# Antibody mutations at the interface with a DUF465 protein

The target is DUF465 domain-containing protein.

Target sequence: MPASHDLYQDLNCSKEAVQQRRQQDPELDRLLDEYMDLDNQVLAAESISAGNVEDDDLRKLKEQRLSIKDKITRQLASNP

Starting antibody Fv, with heavy chain (HC) and light chain (LC) each numbered sequentially: VH: EVQLVQSGAEVKKPGESLKISCKGSGYTFSFQVIGWVRQMPGKGLEWMGMILPYFDYPYYSEKFKVQVTISADKSISTAYLQWSSLKASDTAMYYCARVEFYSKEKILYWGQGTLVTVSS VL: DIVMTQTPLSLSVTPGQPASISCRSSQSLLDNGHNNLLHWYLQKPGQSPQLLIYEASNRASGVPDRFSGSGSGTDFTLKISRVEAEDVGVYYCMQTLQGPWTFGQGTKVEIK

Computed backbone of the complex, before any changes:
């Protein structure tokens, strides 16, 4: 899943707008870094490790990614 | 800025074991993908494999699958490359690198390298 | 494994003159018909490799515009329009289409 493209669309914000906000909001910056790194691990697991990573482990990691996305959404909303 | 800092140069004899390290910065190390590249003296670059630290799962190029062990310790943000019994042919520079699967630039950050010399 | 072949293996260039390096792959590097998963790295003396060109033709951030990449499928070229002293080093092409990822042999660029 190309989560980085889906992320900005889900946030209803341009990549540029989010980048400007993260320079002014350290917690948002941290959450975005965390999301991007976690998403990279999911993509790696899906592309290179196909069949080698347990479905339950991958599911838990995807749940973490969703949780972080929800935190990002709330962070953006709390400081419009 | 992400930085990868590798352990210092090693001088070893054939038959000895060795574990070299690659320490990452940042609070999300367990979600990063860390790869290893070998450069033998006077030779080019060779991809060895990578590790997905969250899953504790290494992925090897077939050539290196039985020659080395790739591992990670998430608690100290460190990836490892390990030999159980070194050979003279293991003499090389070893680089670690952060791999990004969503990035068009792919390998974005390289460690400084660890020179391993194996001689009698 | 996808074999990557560079020519020449060594290149001696007068400062200010152009240089051209060829990279051929044993099979097409097009990913689903659109992106060539071929990248160029420069390893300066005593340094780690650094990315110059990604996906055949795109300059990485901070890379001077005298560097350009071209080609598609199995044939790729890196060009330096005017070689400078800081361009000395070994240039590698790399494919990331299929594991194991592989590099060309390298092209050493020197100043005459």
């Amino acid at each position: 899943m190309p989560a980085s493209h889906d992320l900005y669309q889900d946030l209803n914000c341009s990549k540029e707008a989010v980048q400007q906000r993260r320079q002014q909001d350290p917690e948002l910056d941290r959450l975005l870094d965390e999301y991007m790194d976690l998403d990279n691990q999911v993509l790696a697991a899906e592309s290179i490790s196909a069949g080698n990573v347990e479905d339950d482990d991958l599911r838990k990691l995807k749940e973490q990614r969703l949780s972080i996305k929800d935190k990002i959404t709330r962070q953006l909303a709390s400081n419009p | 800025e992400v930085q990868l800092v590798q352990s210092g140069a090693e001088v070893k004899k054939p038959g000895e074991s060795l574990k070299i390290s690659c320490k990452g910065s940042g609070y999300t190390f367990s979600f990063q993908v860390i790869g290893w590249v070998r450069q033998m003296p006077g030779k080019g670059l060779e991809w060895m494999g990578m590790i997905l630290p969250y899953f504790d799962y290494p992925y090897y190029s077939e050539k290196f699958k039985v020659q080395v062990t790739i591992s990670a310790d998430k608690s100290i943000s460190t990836a490892y490359l390990q030999w159980s019994s070194l050979k003279a042919s293991d003499t090389a520079m070893y680089y670690c690198a952060r791999v990004e699967f969503y990035s068009k630039e792919k390998i974005l950050y390289w460690g400084q390298g660890t020179l391993v010399t194996v001689s009698s | 494994d996808i074999v990557m072949t560079q020519t020449p293996l060594s290149l001696s260039v007068t400062p200010g003159q152009p240089a051209s390096i060829s990279c051929r792959s044993s099979q097409s590097l097009l990913d689903n018909g659109h992106n060539n998963l071929l990248h160029w790295y420069l390893q300066k003396p005593g340094q780690s490799p650094q990315l110059l060109i990604y996906e055949a033709s795109n300059r990485a951030s901070g890379v001077p515009d005298r560097f350009s990449g071209s080609g598609s499928g199995t044939d790729f070229t890196l060009k330096i329009s005017r070689v400078e002293a800081e361009d000395v080093g070994v240039y590698y092409c790399m494919q990331t289409l299929q594991g194991p990822w592989t590099f060309g042999q390298g092209t050493k660029v020197e100043i005459k």

All structures and binding outcomes here come from computation, not measurement.

## CDR-H1 and neighbouring loops

Round 1. With the starting antibody as the template, what do HC Y27W and V33L, both in CDR-H1, do?

Result: The variant is expected to be a weaker binder. HC Y27 lies against target R30 and hydrogen bonds to its backbone, while HC V33 grazes target N40, Q41 and A44. Larger side chains may crowd these sites, but the variant cannot be placed reliably.

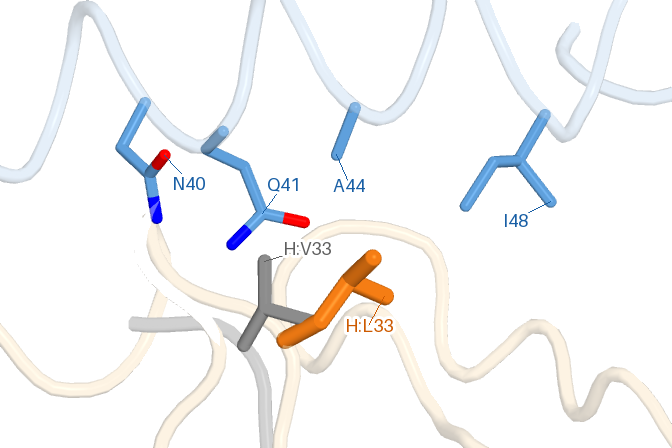
HC V33L overlaid on the template's pose near target N40, Q41 and A44, with the old side chain gray, the new one orange and target residues blue. Here and below, any dashes link polar atoms that lie close in one sampled model; a bond that most other predictions lack is treated as absent in the text.

Round 2. How does the template respond to HC T28S in CDR-H1 and LC N58K in CDR-L2?

Result: Predicted binding is about the same, and the template stays. HC T28 touches target E34 and hydrogen bonds to D37; LC N58 has no lasting contact. Serine keeps a hydroxyl that might serve the same purpose, though the new pose is uncertain.

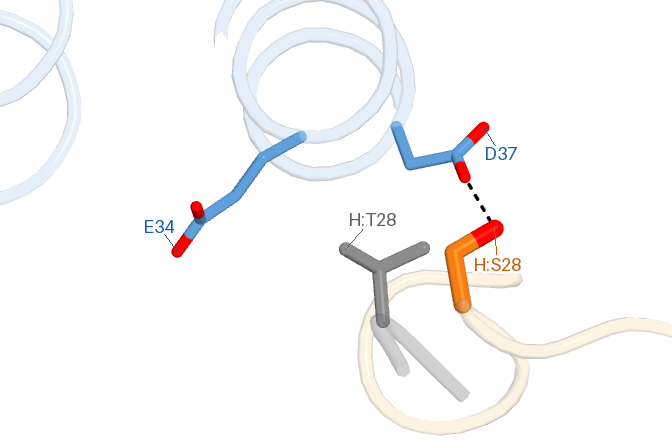
HC T28S beside target E34 and D37.

Round 3. What follows from HC L52V in CDR-H2 and F101Y in CDR-H3?

Result: A weaker binder is expected. HC L52 covers target Q41, A44 and A45, and HC F101 covers target N40, L43, A44 and I48. A shorter side chain or an added hydroxyl may suit this largely nonpolar patch poorly, but no dependable pose shows how.

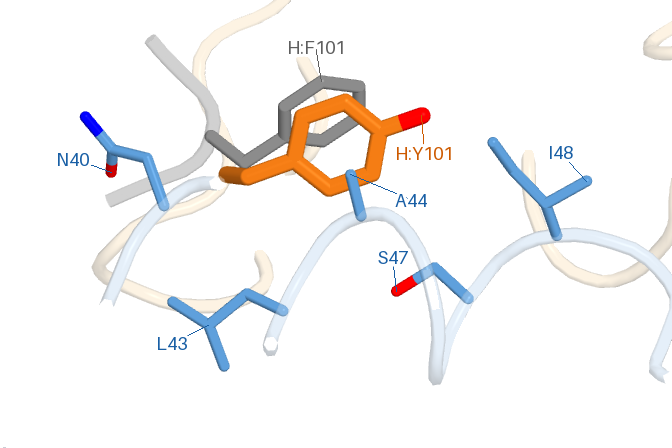
HC F101Y with target N40, L43, A44 and I48.

Round 4. What if CDR-H1 takes HC S30L and V33R?

Result: This pair is expected to give a weaker binder. HC S30 and V33 both skim target Q41, and the new contacts are unresolved. Both variants that enlarge HC V33 fare worse, suggesting limited room there, although each carries a second mutation.

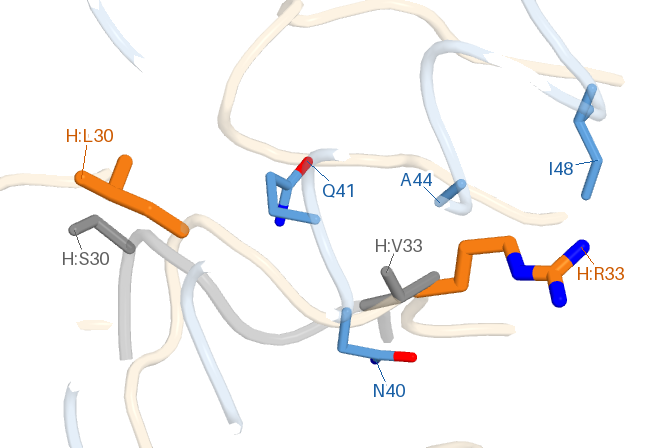
HC V33R and S30L overlaid on the template's pose near target N40, Q41 and A44.

## CDR-H3 along the target helix

Round 5. How do HC R98Y and F101L, both in CDR-H3, compare with the template?

Result: The mutant is expected to be a weaker binder. HC R98 forms a salt bridge with target D37, which neutral tyrosine cannot reproduce. Leucine also offers less surface than HC F101 to target L43 and A44. Either could matter, and the mutant's position is uncertain.

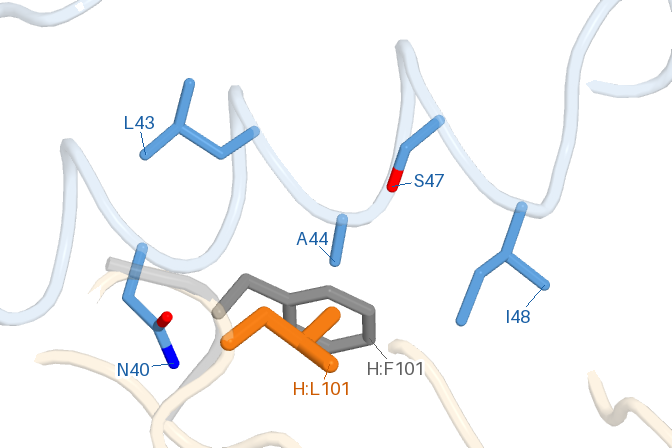
HC F101L overlaid on the template's pose near target L43, A44 and I48.

Round 6. What is the effect of HC Q32K in CDR-H1 with Y102W in CDR-H3?

Result: The prediction is a weaker binder, with no trustworthy pose. HC Q32 makes a backbone hydrogen bond to target Q41, and HC Y102 rests on target M36. Lysine could keep a backbone bond, so its charge or tryptophan's bulk may be the difficulty.

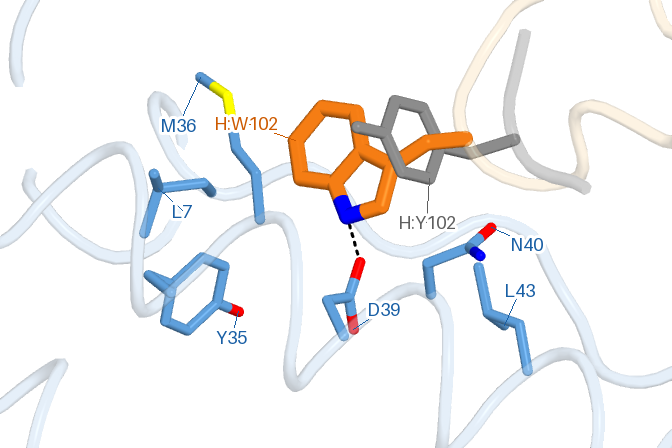
HC Y102W among target Y35, M36, D39 and N40.

## The aromatic side of CDR-H2

Round 7. What happens when CDR-H2 receives HC F55W and Y57E?

Result: They are expected to make a weaker binder. HC F55 nestles among target A45, V53, D57, L58 and L61, while HC Y57 touches and hydrogen bonds to target N52. Tryptophan may overfill the site, and glutamate adds charge near an acidic surface, but the new arrangement is unknown.

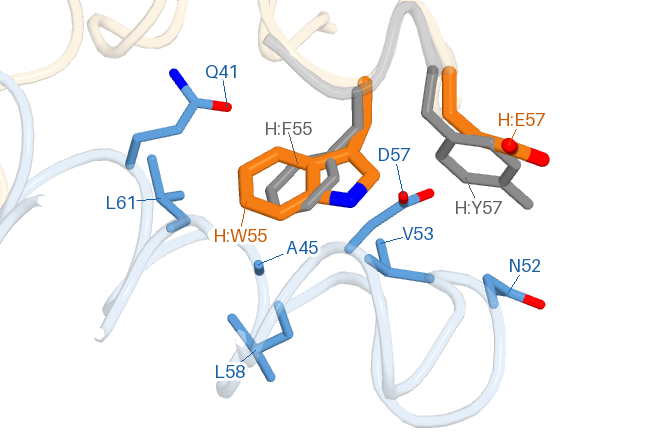
HC F55W and Y57E overlaid on the template's pose near target A45, N52, V53, D57 and L61.

Round 8. Where do HC Q32L in CDR-H1 and Y59M in CDR-H2 leave the design?

Result: It is expected to be a comparable binder, and neither mutation is kept. HC M59 meets target I48 as tyrosine does, suggesting that a nonpolar chain can replace the ring. HC L32 loses the backbone bond to target Q41, while HC Y27 gains a hydrogen bond to target E34.

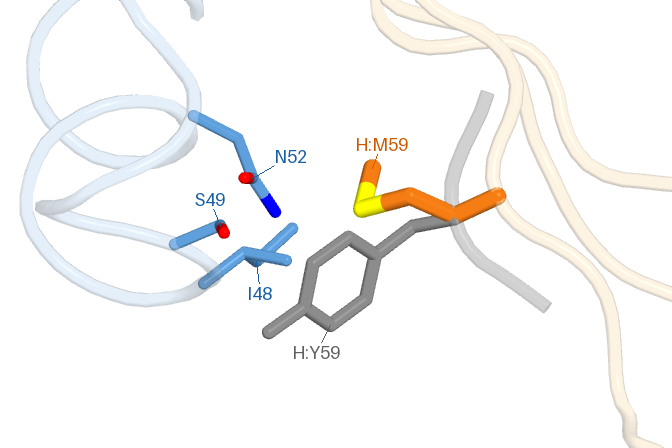
HC Y59M beside target I48, S49 and N52.

Round 9. What comes of HC F55D in CDR-H2 and V99W in CDR-H3?

Result: A weaker binder is predicted, and its contacts cannot be assigned. Aspartate replaces the ring facing target V53, L58 and L61, where burying a charge is probably costly. Tryptophan might also disturb the backbone hydrogen bond between HC V99 and target N40.

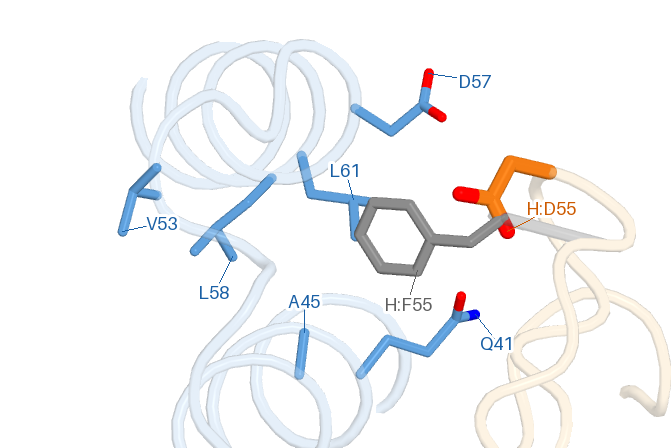
HC F55D among target A45, V53, D57, L58 and L61.

Round 10. How do HC F31L in CDR-H1 and Y57F in CDR-H2 fare?

Result: The variant is expected to be a stronger binder and becomes the template. HC L31 still meets target D37 and L38 but gives up target L61 and the backbone bond to Q41. Without its hydroxyl, HC F57 trades a hydrogen bond to target N52 for broader packing over S49, N52 and V53. That packing may outweigh the losses, which include the bond from HC Y54 to target Q64, but neither mutation is tested alone.

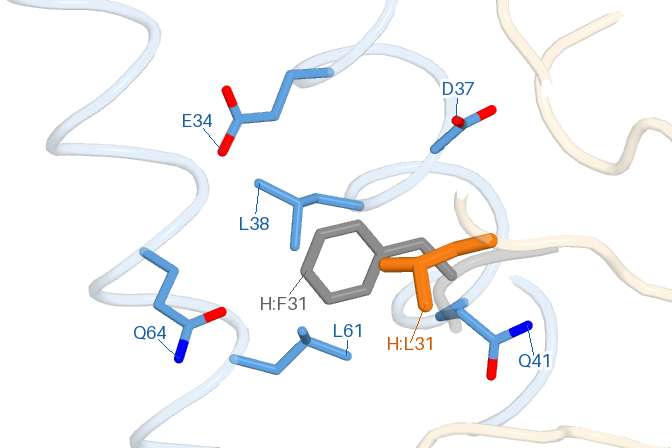
HC F31L with target D37, L38, Q41 and L61.

## Around target N40 and Q41

Round 11. What do HC T28S and Q32A, both in CDR-H1, do to this template?

Result: The expectation is a weaker binder. HC T28 leans on target D33 and D37, whereas serine has no persistent contact. HC A32 keeps the backbone bond to target Q41. Because HC T28S is tolerated in round 2, losing the glutamine side chain may contribute.

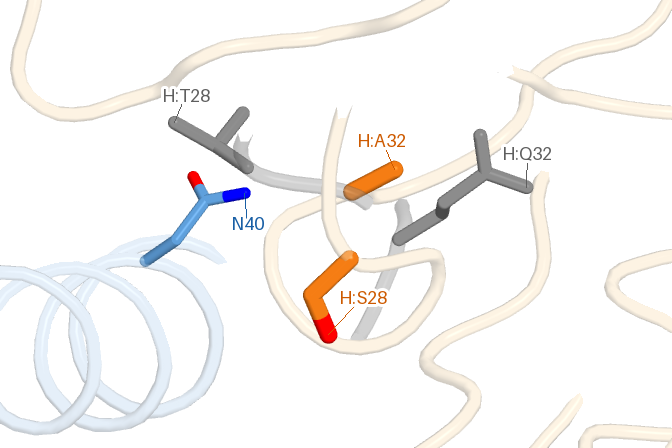
HC T28S and Q32A near target N40, with the template overlaid on the new pose.

Round 12. What changes with HC P53V in CDR-H2 and E100L in CDR-H3?

Result: A stronger binder is expected, and both mutations enter the template. Their own contacts do not explain it: before and after, HC 53 only brushes target Q41 and HC 100 only brushes target N40. Elsewhere, HC Q32 gains a hydrogen bond to target D37, and HC F57 takes over target I48 from HC M50 and F101, so the loops may settle differently.

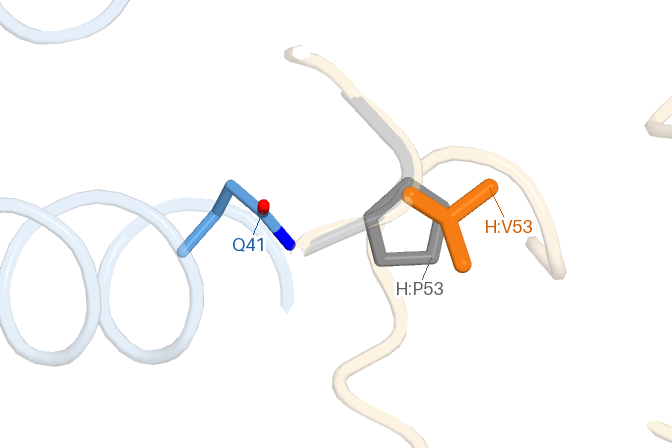
HC P53V beside target Q41.

Round 13. How does the design respond to HC L31N in CDR-H1 and F101Y in CDR-H3?

Result: It is expected to be a far weaker binder, although the contacts show no reason. HC N31 still meets target D37 and L38, HC Y101 still meets target L43, A44 and S47, and both backbone bonds persist. Each mutation brings a polar group toward nonpolar surface, where shedding water may be costly. HC F101Y also accompanies the decline in round 3, but is never isolated.

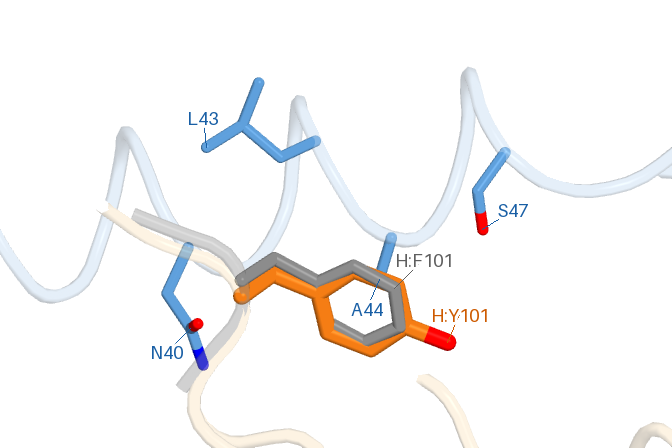
HC F101Y with target N40, L43, A44 and S47.

Round 14. What about HC V53D in CDR-H2 with LC G99S in CDR-L3?

Result: This variant is expected to be a stronger binder and replaces the template. HC D53 hydrogen bonds to target Q41, whose amide plausibly suits a carboxylate, and LC S99 comes lightly against target S47 and I48, where glycine has no stable contact. HC Y54 gains hydrogen bonds to target Q41 and Q64, and HC V33 settles on target A44. Meanwhile, HC L31 loses target L38 and its bond to Q41, and HC Q32 loses its bond to target D37. The credit belongs to the pair.

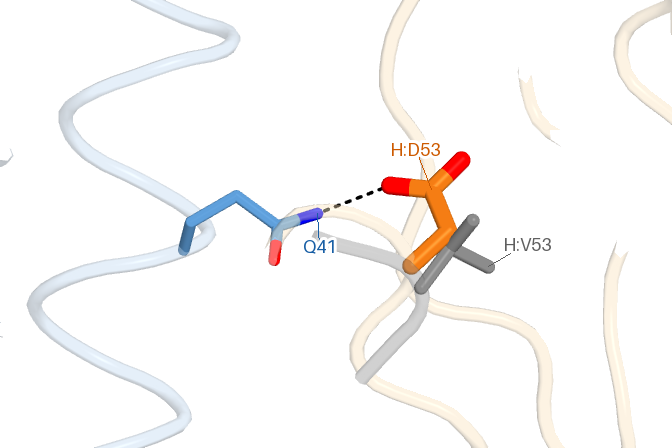
HC V53D beside target Q41.

## CDR-H2 and the interface margins

Round 15. What do HC M50D in CDR-H2 and L100M in CDR-H3 bring?

Result: A much weaker binder is expected, with no reliable placement. HC M50 sits at the edge of target A44, S47 and I48, and HC L100 just reaches target N40. Leucine to methionine is conservative, so a charge near nonpolar surface at HC 50 seems the likelier cause.

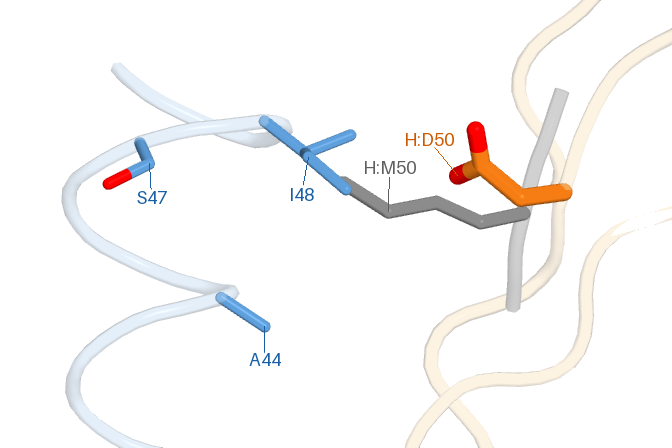
HC M50D near target A44, S47 and I48.

Round 16. How do HC M50I and F55V, both in CDR-H2, compare with the template?

Result: Together they are expected to yield a weaker binder. HC I50 makes fuller contact with target I48, but HC V55 retains only target D57 and L61, losing Q41, A45, V53 and L58. Although nonpolar, valine is probably too small to fill the ring's place.

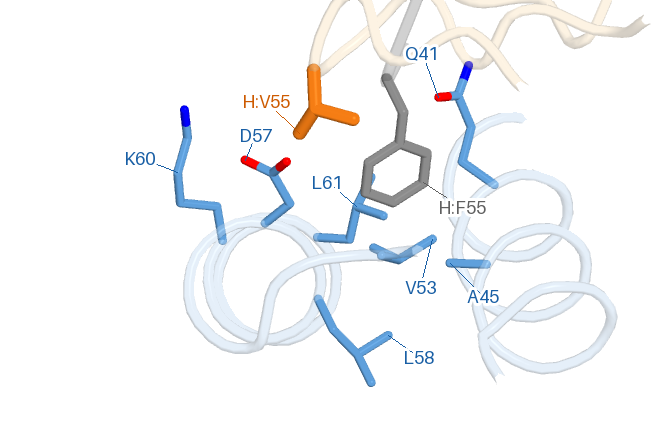
HC F55V among target Q41, A45, V53, D57, L58 and L61.

Round 17. What happens with HC Q32A in CDR-H1 and S103G in CDR-H3?

Result: The mutant is expected to be a weaker binder. HC A32 keeps its backbone bond to target Q41, and neither residue at HC 103 holds a contact. Target Q41 loses its bond to HC D53 and regains one to the HC L31 backbone. The effect may be indirect, through loop shape or flexibility.

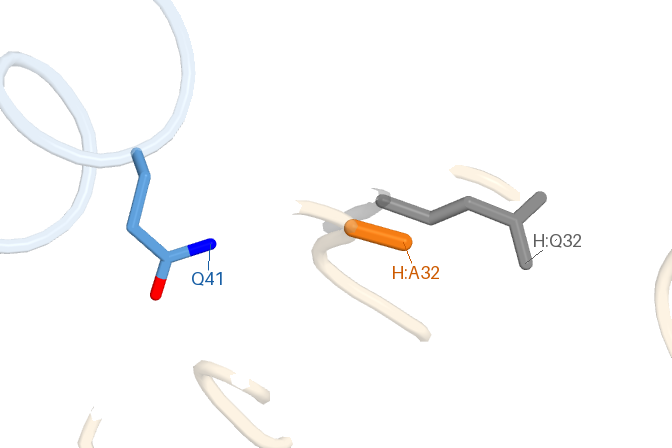
HC Q32A beside target Q41.

## The whole interface

The best design is the template from round 14, expected to be a far stronger binder than the start. It carries HC F31L, P53D, Y57F and E100L, plus LC G99S.

Final sequence: VH: EVQLVQSGAEVKKPGESLKISCKGSGYTFSLQVIGWVRQMPGKGLEWMGMILDYFDFPYYSEKFKVQVTISADKSISTAYLQWSSLKASDTAMYYCARVLFYSKEKILYWGQGTLVTVSS VL: DIVMTQTPLSLSVTPGQPASISCRSSQSLLDNGHNNLLHWYLQKPGQSPQLLIYEASNRASGVPDRFSGSGSGTDFTLKISRVEAEDVGVYYCMQTLQSPWTFGQGTKVEIK

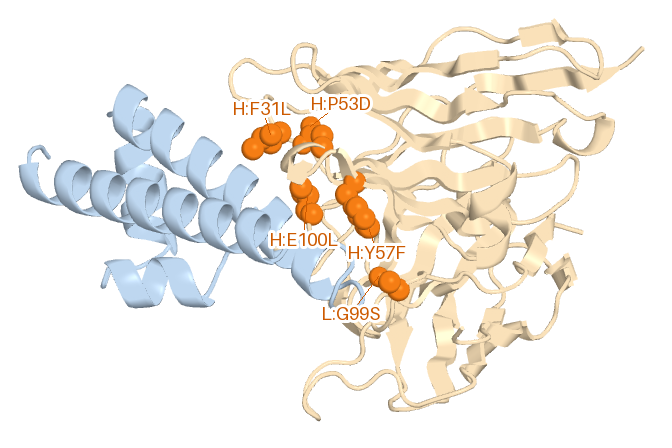
The final complex, with the target pale blue, the binder pale orange and side chains that differ from the start as orange spheres.

The predictions favor nonpolar heavy-chain packing around a few polar anchors. Phenylalanine suits HC 55, against target A45, V53, L58 and L61; HC 101, against target L43 and A44; and HC 57, against target I48, N52 and V53. HC V33 and L52 cover target A44, HC Y102 covers target M36, and tyrosine or methionine at HC 59 can cover target I48.

The favored anchors are the salt bridge from HC R98 to target D37, backbone bonds from HC V99 and F101 to target N40, and bonds to target Q41 from HC D53 and the backbones of HC Q32 and Y54.

Since every mutation is paired, the cautions are inferences. The predictions disfavor enlarging HC V33, resizing or charging HC F55, trimming HC Q32 to alanine, removing the charge of HC R98, and adding polarity at HC 31, 50 or 101.